Antibody mutations against a sesame pentatricopeptide repeat protein

We start from an antibody Fv, a paired heavy and light variable domain, set against a pentatricopeptide repeat-containing protein from Sesamum. Nothing here is measured: every structure and effect is predicted.

The target sequence: MRELGLMRDLLSYNHVLGLYASDGRYKDAVATFDEMLKSLIKPDDSTFKSLGIILLKCGVPKNAIEKLELIRKEDTERGLQAWTSTLSSVIDMDDDVTDDDV

The starting design: VH: EVQLVESGGGLVQPGGSLRLSCAASGFSVSRNPIHWVRQAPGKGLEWVASIDPIVDDEYYADSVKGRFTISADTSKNTAYLQMNSLRAEDTAVYYCARLKFYIDGSGRKMRAYWGQGTLVTVSS VL: DIQMTQSPSSLSASVGDRVTITCRASQSINYLLAWYQQKPGKAPKLLIYSYNTLASGVPSRFSGSRSGTDFTLTISSLQPEDFATYYCQQDYLLPYTFGQGTKVEIK

The two are predicted to dock like this:
């Protein structure tokens, strides 16, 4: 996809997110999630299932992912902040990549 | 440059208390889990405690549950290990560590950052 | 907690030998296993992560493999600087756990 220009609902965002996650395009998946939030589309359980797969592949411990989901179910705003922060930390848009590639 | 510097080790009597500090630079403790790992003289590595500040969760080895408390102070970019009811078997070098996981185009990447350790001796 | 059972506890080998160290997890940890090298008086050094990926700067004589919950670290031709203790560590569930270590001694 990404940015199809026709994404306006939850099902379309979840479909693209799932494709990016299954294809291993995790930065694109996180960007799709960010766009979903900017478009005021509320994520659902399917959204977070896809994001959980990404976090597990990135090395976030399984029980830490389970805690993120528990927080979201109890306090949506706090849960969303925790998920966004965790996703940002593992996708890392900054310089850490250069140390590994050299 | 990512660095972790432990301090606060020393000699303490059984039943006593001690607080270790892990001063971090090059990354924020507010977004990164910090781990404490210890190694008793002549023994292997033992994971002691972890803090995940994003979800406000702490994890402890069974050997220290109820006696040790891990915490972080974001204003000082420092993690702490409060050790209470110390026993002779808690004698060890204590390391703090940060594991950085992320994904690039070639897959999952990991870096491990360790301090140089601080010695805690629990003896009469 | 996930138990990591490492063997042997120690071994003696000559320069040039092939060395194999094994680590078994008490449950599935997926591919999420790291190997560390530690020399006396030093902090552990990451050698391998994700069971078979070499950390930066680690020589190609180090390799890792997996069969189910059994993991293997191999040193294809032992060098004098490889005298150390080696630990496996699972990073699948908190708390993380280490194997008990394997001391590699040069004959």
């Amino acid at each position: 996809m990404r940015e199809l220009g026709l994404m306006r609902d939850l099902l379309s965002y979840n479909h693209v997110l799932g494709l990016y996650a299954s294809d291993g395009r995790y930065k694109d998946a996180v960007a799709t999630f960010d766009e979903m939030l900017k478009s005021l589309i509320k994520p659902d359980d399917s959204t977070f299932k896809s994001l959980g797969i990404i976090l597990l592949k990135c090395g976030v411990p399984k029980n830490a992912i389970e805690k993120l989901e528990l927080i979201r179910k109890e306090d949506t705003e706090r849960g969303l902040q925790a998920w966004t922060s965790t996703l940002s930390s593992v996708i890392d848009m900054d310089d850490d990549v250069t140390d590994d590639d050299v | 440059e990512v660095q972790l510097v432990e301090s606060g080790g020393g000699l303490v009597q059984p039943g006593g208390s001690l607080r270790l500090s892990c001063a971090a630079s090059g990354f924020s403790v507010s977004r990164n889990p910090i781990h404490w790992v210890r190694q008793a003289p002549g023994k292997g590595l033992e994971w002691v405690a972890s803090i995940d500040p994003i979800v406000d969760d702490e994890y402890y080895a069974d050997s220290v549950k109820g006696r040790f408390t891990i915490s972080a102070d974001t204003s000082k970019n420092t993690a702490y290990l409060q050790m209470n009811s110390l026993r002779a078997e808690d004698t060890a070098v204590y390391y703090c560590a940060r594991l950085k996981f992320y994904i690039d185009g070639s897959g999952r990447k990991m870096r491990a950052y360790w301090g140089q350790g601080t010695l805690v001796t629990v003896s009469s | 907690d996930i138990q990591m059972t490492q063997s042997p506890s120690s071994l003696s080998a000559s320069v040039g030998d092939r060395v194999t160290i094994t680590c078994r997890a008490s449950q599935s940890i997926n591919y999420l296993l790291a190997w560390y090298q530690q020399k006396p008086g030093k902090a552990p050094k990451l050698l391998i992560y994700s069971y078979n990926t070499l950390a930066s700067g680690v020589p190609s004589r180090f390799s890792g493999s997996r069969s189910g919950t059994d993991f293997t670290l191999t040193i294809s031709s032992l060098q004098p600087e490889d005298f150390a203790t080696y630990y496996c560590q699972q990073d699948y569930l908190l708390p993380y756990t280490f194997g008990q270590g394997t001391k590699v001694e040069i004959k």

Numbering runs sequentially along each chain, not by an antibody scheme. Heavy Ile54 and Val55, in CDR-H2, rest on target helices. CDR-H3 spans target Tyr26, Cys58, Gly59 and the stretch from Ser89 to Asp96, while CDR-L3 lies along target Pro61, Lys62 and Asn63. This design is our first running best.

1. Mutant heavy I54K+K100V+R111A with light Y96F; predicted binding is greatly diminished. Heavy Ile54 sits against target Ala82 and Ser85, heavy Lys100 bonds to target Ser89 and Asp96, heavy Arg111 grazes the acidic tail, and light Tyr96 touches target Pro61. The mutant has no reliable placement. Charging a helix contact while removing positive charge near the tail may both hurt.

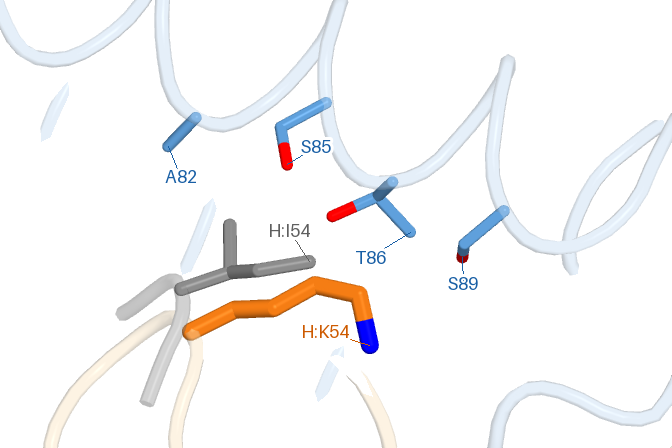
Heavy I54K beside target Ala82, Ser85, Thr86 and Ser89, with the old side chain gray, the new one orange and target residues blue. Here and below, any dashes link polar atoms that lie close in one sampled model; the description keeps to bonds found in a majority of the models.

2. With light Y31F+Y96F in place, the binder is expected to bind about the same. Light residue 31 trades a hydrogen bond to the target Lys57 backbone for packing there, and light residue 96 still touches target Pro61. Heavy Arg108 gains a bond to the target Cys58 backbone. Neither hydroxyl seems essential, but we keep the starting design.

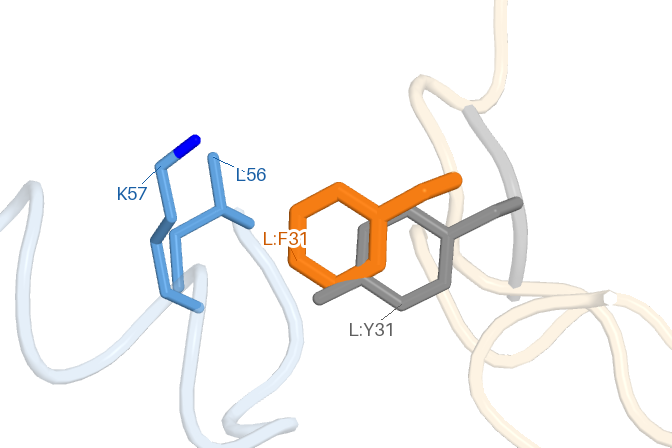
Light Y31F beside target Leu56 and Lys57.

3. Seemingly, heavy I103V with light L93D+Y96F has much lower predicted affinity than the running best. Heavy Ile103 lies against target Tyr26 and Cys58 and pairs backbones with Val90; light Leu93 covers target Lys62 and Asn63. The mutant cannot be placed with confidence. Light Y96F has just been tolerated, and the old contacts do not explain this loss.

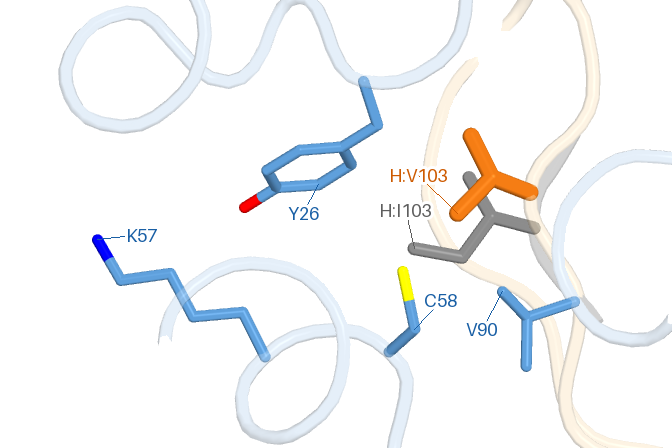
Heavy I103V beside target Tyr26, Lys57, Cys58 and Val90.

4. Mutant heavy Y102A with light L32V+L93P+L94S; computed binding is sharply diminished. Heavy Tyr102 and light Leu32 only brush the target, but light Leu93 and Leu94 line its Pro61 to Asn63 stretch. No dependable pose emerges. Serine offers target Pro61 less nonpolar surface, and proline may distort CDR-L3, though we cannot separate these effects.

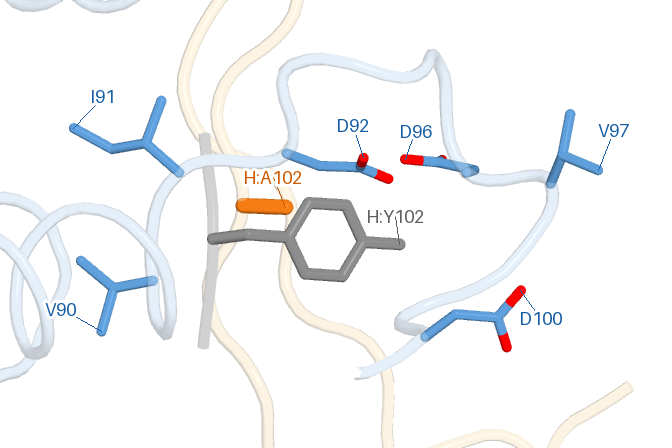
Heavy Y102A with target Val90, Ile91, Asp92, Asp96, Val97 and Asp100.

5. With heavy K100I+F101S and light L94P+Y96E, the binder is predicted to bind far worse. The pose is again uncertain. Isoleucine cannot make the polar bonds of heavy Lys100, and the rings touching target Gly59 and Pro61 disappear. Proline at light 94 also lacks a backbone NH, the likely donor to target Asn63.

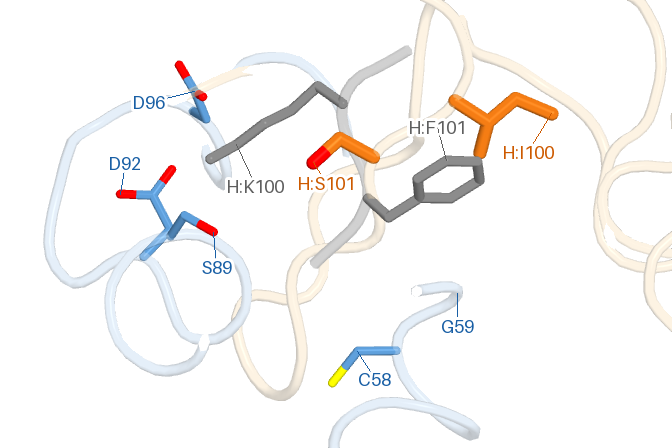
Heavy K100I+F101S, laid onto the earlier design's pose, with target Cys58, Gly59, Ser89, Asp92 and Asp96.

6. The heavy V55I+G105N, light D91Y+L93D variant has higher modelled affinity than the running best. Heavy Ile55 adds target Ala64 to its contacts with Lys67, Leu68 and Ile71, plausibly filling that largely nonpolar patch better. Light Tyr91 settles on target Gly59, light Asp93 hydrogen-bonds to target Asn63, and heavy Asn105 skims target Lys27. The credit is shared, and all four mutations carry forward.

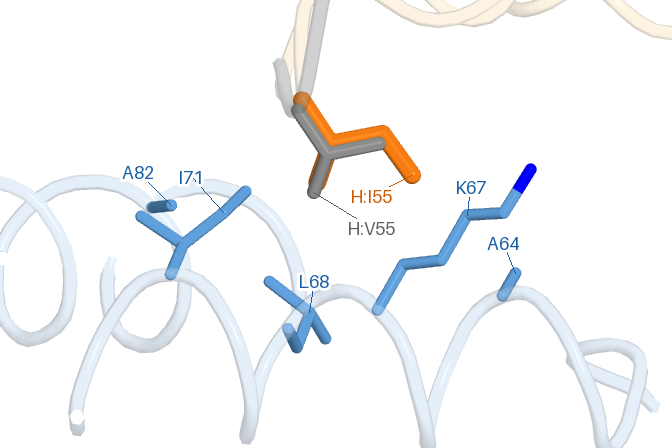
Heavy V55I among target Ala64, Lys67, Leu68, Ile71 and Ala82.

7. Mutant heavy R98K with light Y31F+L32R+Y96S; predicted binding is greatly diminished. In the running best, heavy Arg98 pairs with target Asp96, and light Tyr31, Leu32 and Tyr96 meet target Lys57, Leu56 and Pro61, respectively. The mutant finds no convincing pose. One suspect is light Arg32, a positive charge replacing a nonpolar contact beside a target lysine.

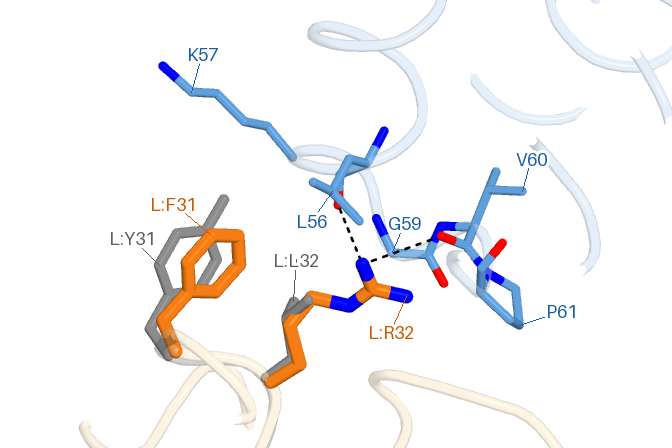
Light L32R+Y31F with target Leu56, Lys57, Gly59, Val60 and Pro61.

8. With heavy Y102V+R108W in place, the binder is expected to bind worse. Heavy Tyr102 rests on target Met93, which valine scarcely reaches. Heavy Trp108 keeps the arginine's contact with target Tyr26 but loses both packing and a backbone hydrogen bond at Lys57. Either loss could matter.

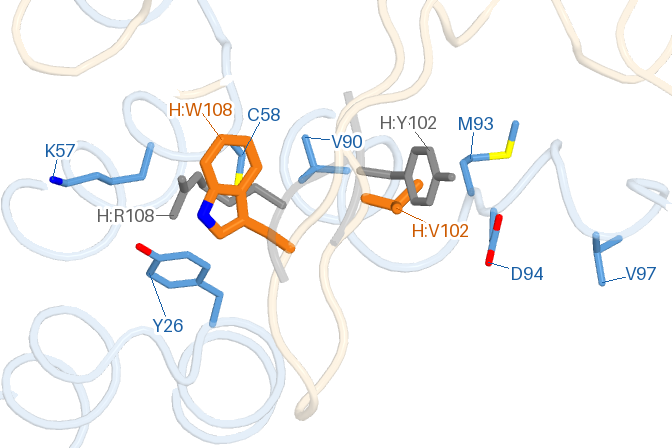
Heavy R108W+Y102V with target Tyr26, Lys57, Cys58, Val90, Met93, Asp94 and Val97.

9. Seemingly, the heavy I55S+I103L variant has far lower computed affinity than the running best. Heavy Ile55 covers the patch around target Leu68, and heavy Ile103 nestles among target Tyr26, Lys27, Cys58 and Ile91. The new pose is unreliable. A small polar serine probably suits the first patch poorly, though leucine's different branching may contribute.

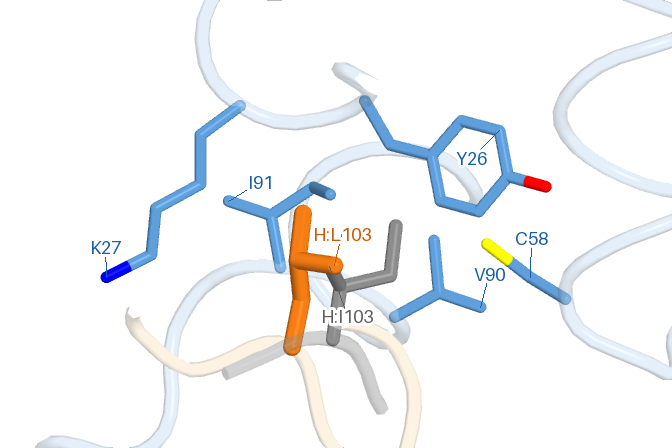
Heavy I103L among target Tyr26, Lys27, Cys58, Val90 and Ile91.

10. Mutant heavy K100M+N105E+R111K; predicted binding is diminished. Heavy Met100 gives up the hydrogen bond to the target Ser89 backbone and only grazes Val90 and Met93. Heavy Glu105 makes no lasting contact, and heavy Lys111 just brushes target Asp96 and Thr98. Losing a positive hydrogen-bond donor at heavy 100 is a plausible cause.

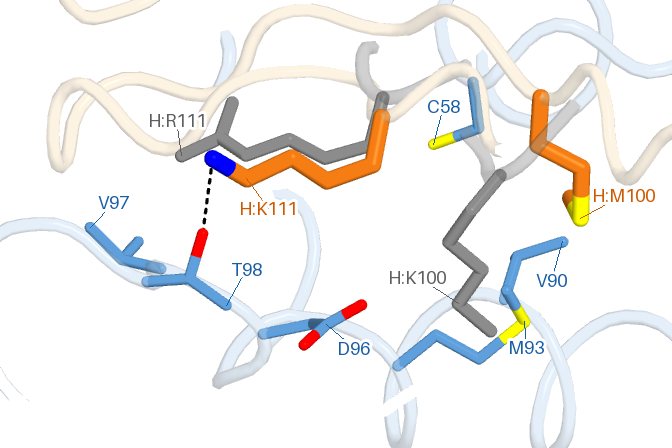
Heavy K100M+R111K, with the old binder laid onto the new pose, near target Cys58, Val90, Met93, Asp96, Val97 and Thr98.

11. With light S56M+Y92W, the binder is modelled to bind worse. Light residue 56 stays clear of the target, and light Trp92 keeps the tyrosine's contacts with target Leu56 and Lys62. Heavy Ile103 loses target Ile91, but the local contacts offer little explanation.

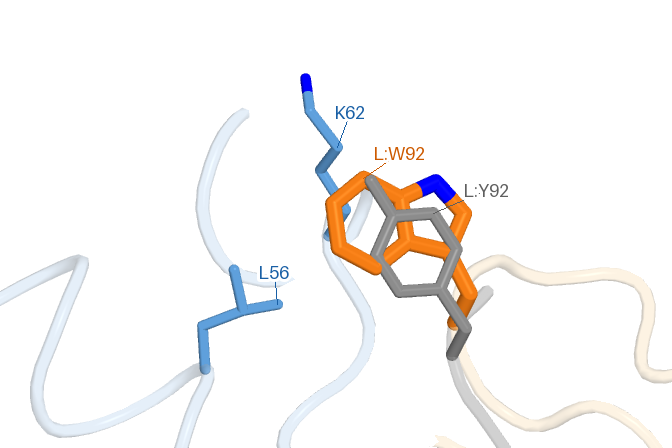
Light Y92W beside target Leu56 and Lys62.

12. Heavy Y102F with light S56W has higher predicted affinity than the running best. The pose shifts. Heavy Phe102 now meets target Tyr26, Cys58 and Ile91 as well as Met93, a nonpolar site that may prefer a ring without a hydroxyl. Light Trp56 reaches target Val97. Heavy Arg31, Arg98 and Lys100 gain bonds to target Ser89, Asp95 and Asp92, respectively, while heavy Phe101 and Ile103 lose packing. We carry both mutations forward.

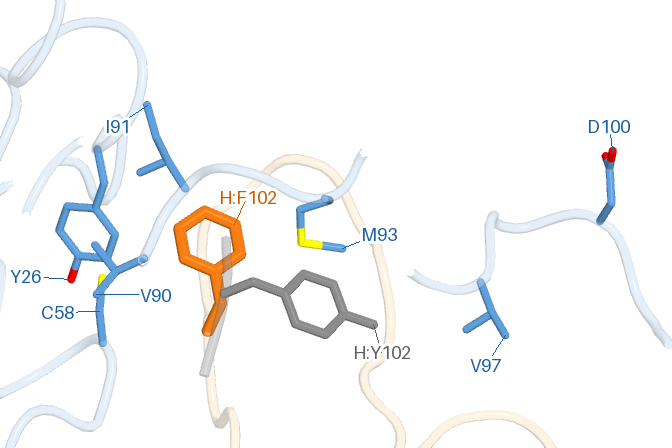
Heavy Y102F with target Tyr26, Cys58, Val90, Ile91, Met93, Val97 and Asp100.

13. Mutant heavy K100R+I103V with light D93M; computed binding is enhanced. Heavy Arg100 replaces bonds to the target backbone with one to the Ser89 side chain, and leans on target Met93. Heavy residue 103 is now marginal, perhaps why valine is tolerated. Light Met93 drops the aspartate's polar bonds but stays against target Lys62, to which light Tyr92 gains a hydrogen bond. With contacts both won and lost, the cause is unclear; all three mutations stay.

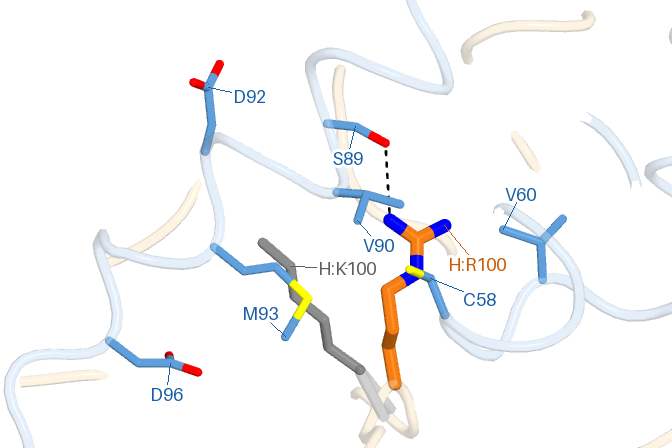
Heavy K100R with target Cys58, Val60, Ser89, Val90, Asp92, Met93 and Asp96.

14. With heavy I55V and light W56S+L94P, the binder is predicted to bind far worse, and has no trustworthy pose. Two mutations restore starting residues, trimming the side chain at target Leu68 and removing a faint contact with the target's tail. Proline again threatens the bond from light 94 to target Asn63, making it a reasonable suspect.

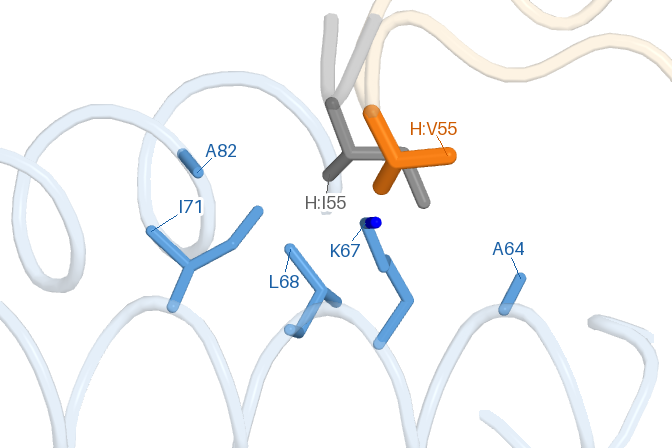
Heavy I55V among target Ala64, Lys67, Leu68, Ile71 and Ala82.

15. Seemingly, heavy D52T+I54L with light L94A has much lower modelled affinity than the running best. Heavy Thr52 loses a slight touch on target Ala64, while heavy Leu54 retains target Ser85. Light Ala94 keeps its backbone bond to target Asn63 but lets go of Pro61, suggesting that the leucine side chain matters too. Despite new packing by heavy Tyr59 and light Tyr96, heavy Ile55 loses target Ile71 and light Tyr92 loses a bond to target Lys62.

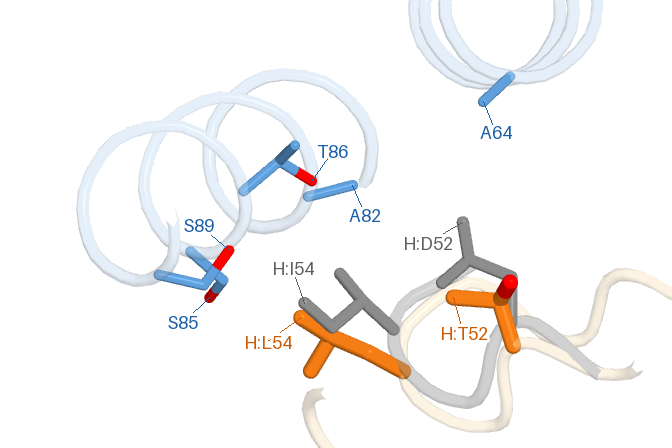
Heavy I54L+D52T with target Ala64, Ala82, Ser85, Thr86 and Ser89.

16. Mutant heavy R98N with light M93V; predicted binding is roughly preserved. Heavy Asn98 abandons the salt bridge to target Asp96, and light Val93 touches both target Lys62 and Asn63. Heavy Arg100 moves from target Ser89 to Gly59 and Val60. The bridge looks dispensable, or is compensated, and the running best stands.

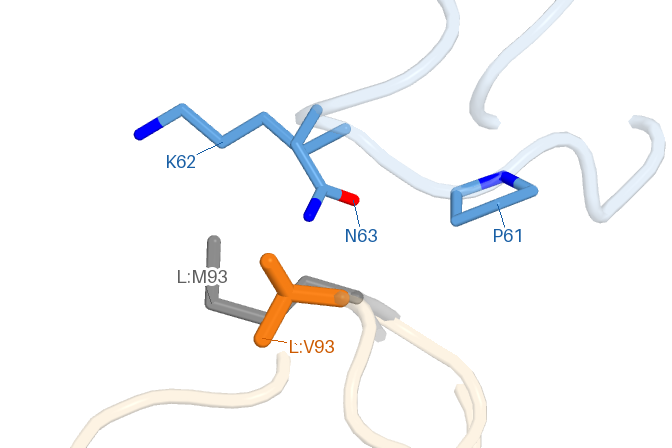
Light M93V beside target Pro61, Lys62 and Asn63.

The overall best is mutant 13, with a confidently modelled interface and far better predicted binding than the start. It carries heavy V55I+K100R+Y102F+I103V+G105N and light S56W+D91Y+L93M.

Its sequence: VH: EVQLVESGGGLVQPGGSLRLSCAASGFSVSRNPIHWVRQAPGKGLEWVASIDPIIDDEYYADSVKGRFTISADTSKNTAYLQMNSLRAEDTAVYYCARLRFFVDNSGRKMRAYWGQGTLVTVSS VL: DIQMTQSPSSLSASVGDRVTITCRASQSINYLLAWYQQKPGKAPKLLIYSYNTLAWGVPSRFSGSRSGTDFTLTISSLQPEDFATYYCQQYYMLPYTFGQGTKVEIK

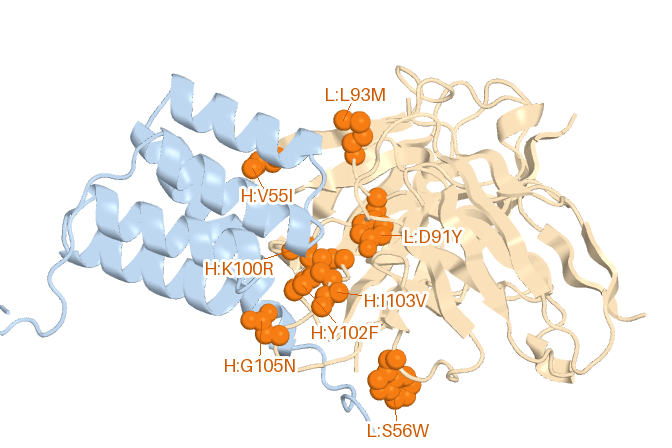
The final complex, with the target pale blue, the binder pale orange and side chains that differ from the start as orange spheres.

So what does this target want? Our mutations always come in groups, so each preference is an inference. The predictions favor isoleucine at heavy 55 against target Ala64, Lys67, Leu68 and Ile71, with heavy Ile54 on target Ser85, and phenylalanine at heavy 102 among target Tyr26, Cys58, Val90 and Met93. They favor a long, positive donor at heavy 100 near target Ser89, while heavy Arg31 and Arg108 pair with target Asp92 and Asp94. On the light chain, they favor Leu32 on target Leu56, Tyr92 on target Leu56 and Lys62, and Leu94, covering target Pro61 while its backbone bonds to Asn63. Light 93 is more forgiving, accepting aspartate, methionine or valine in the right company.

The predictions argue against proline or small residues at light 94, nonpolar replacements at heavy 100, shrinking heavy 102, and putting polar or charged side chains on the nonpolar contacts at heavy 54, heavy 55 and light 32.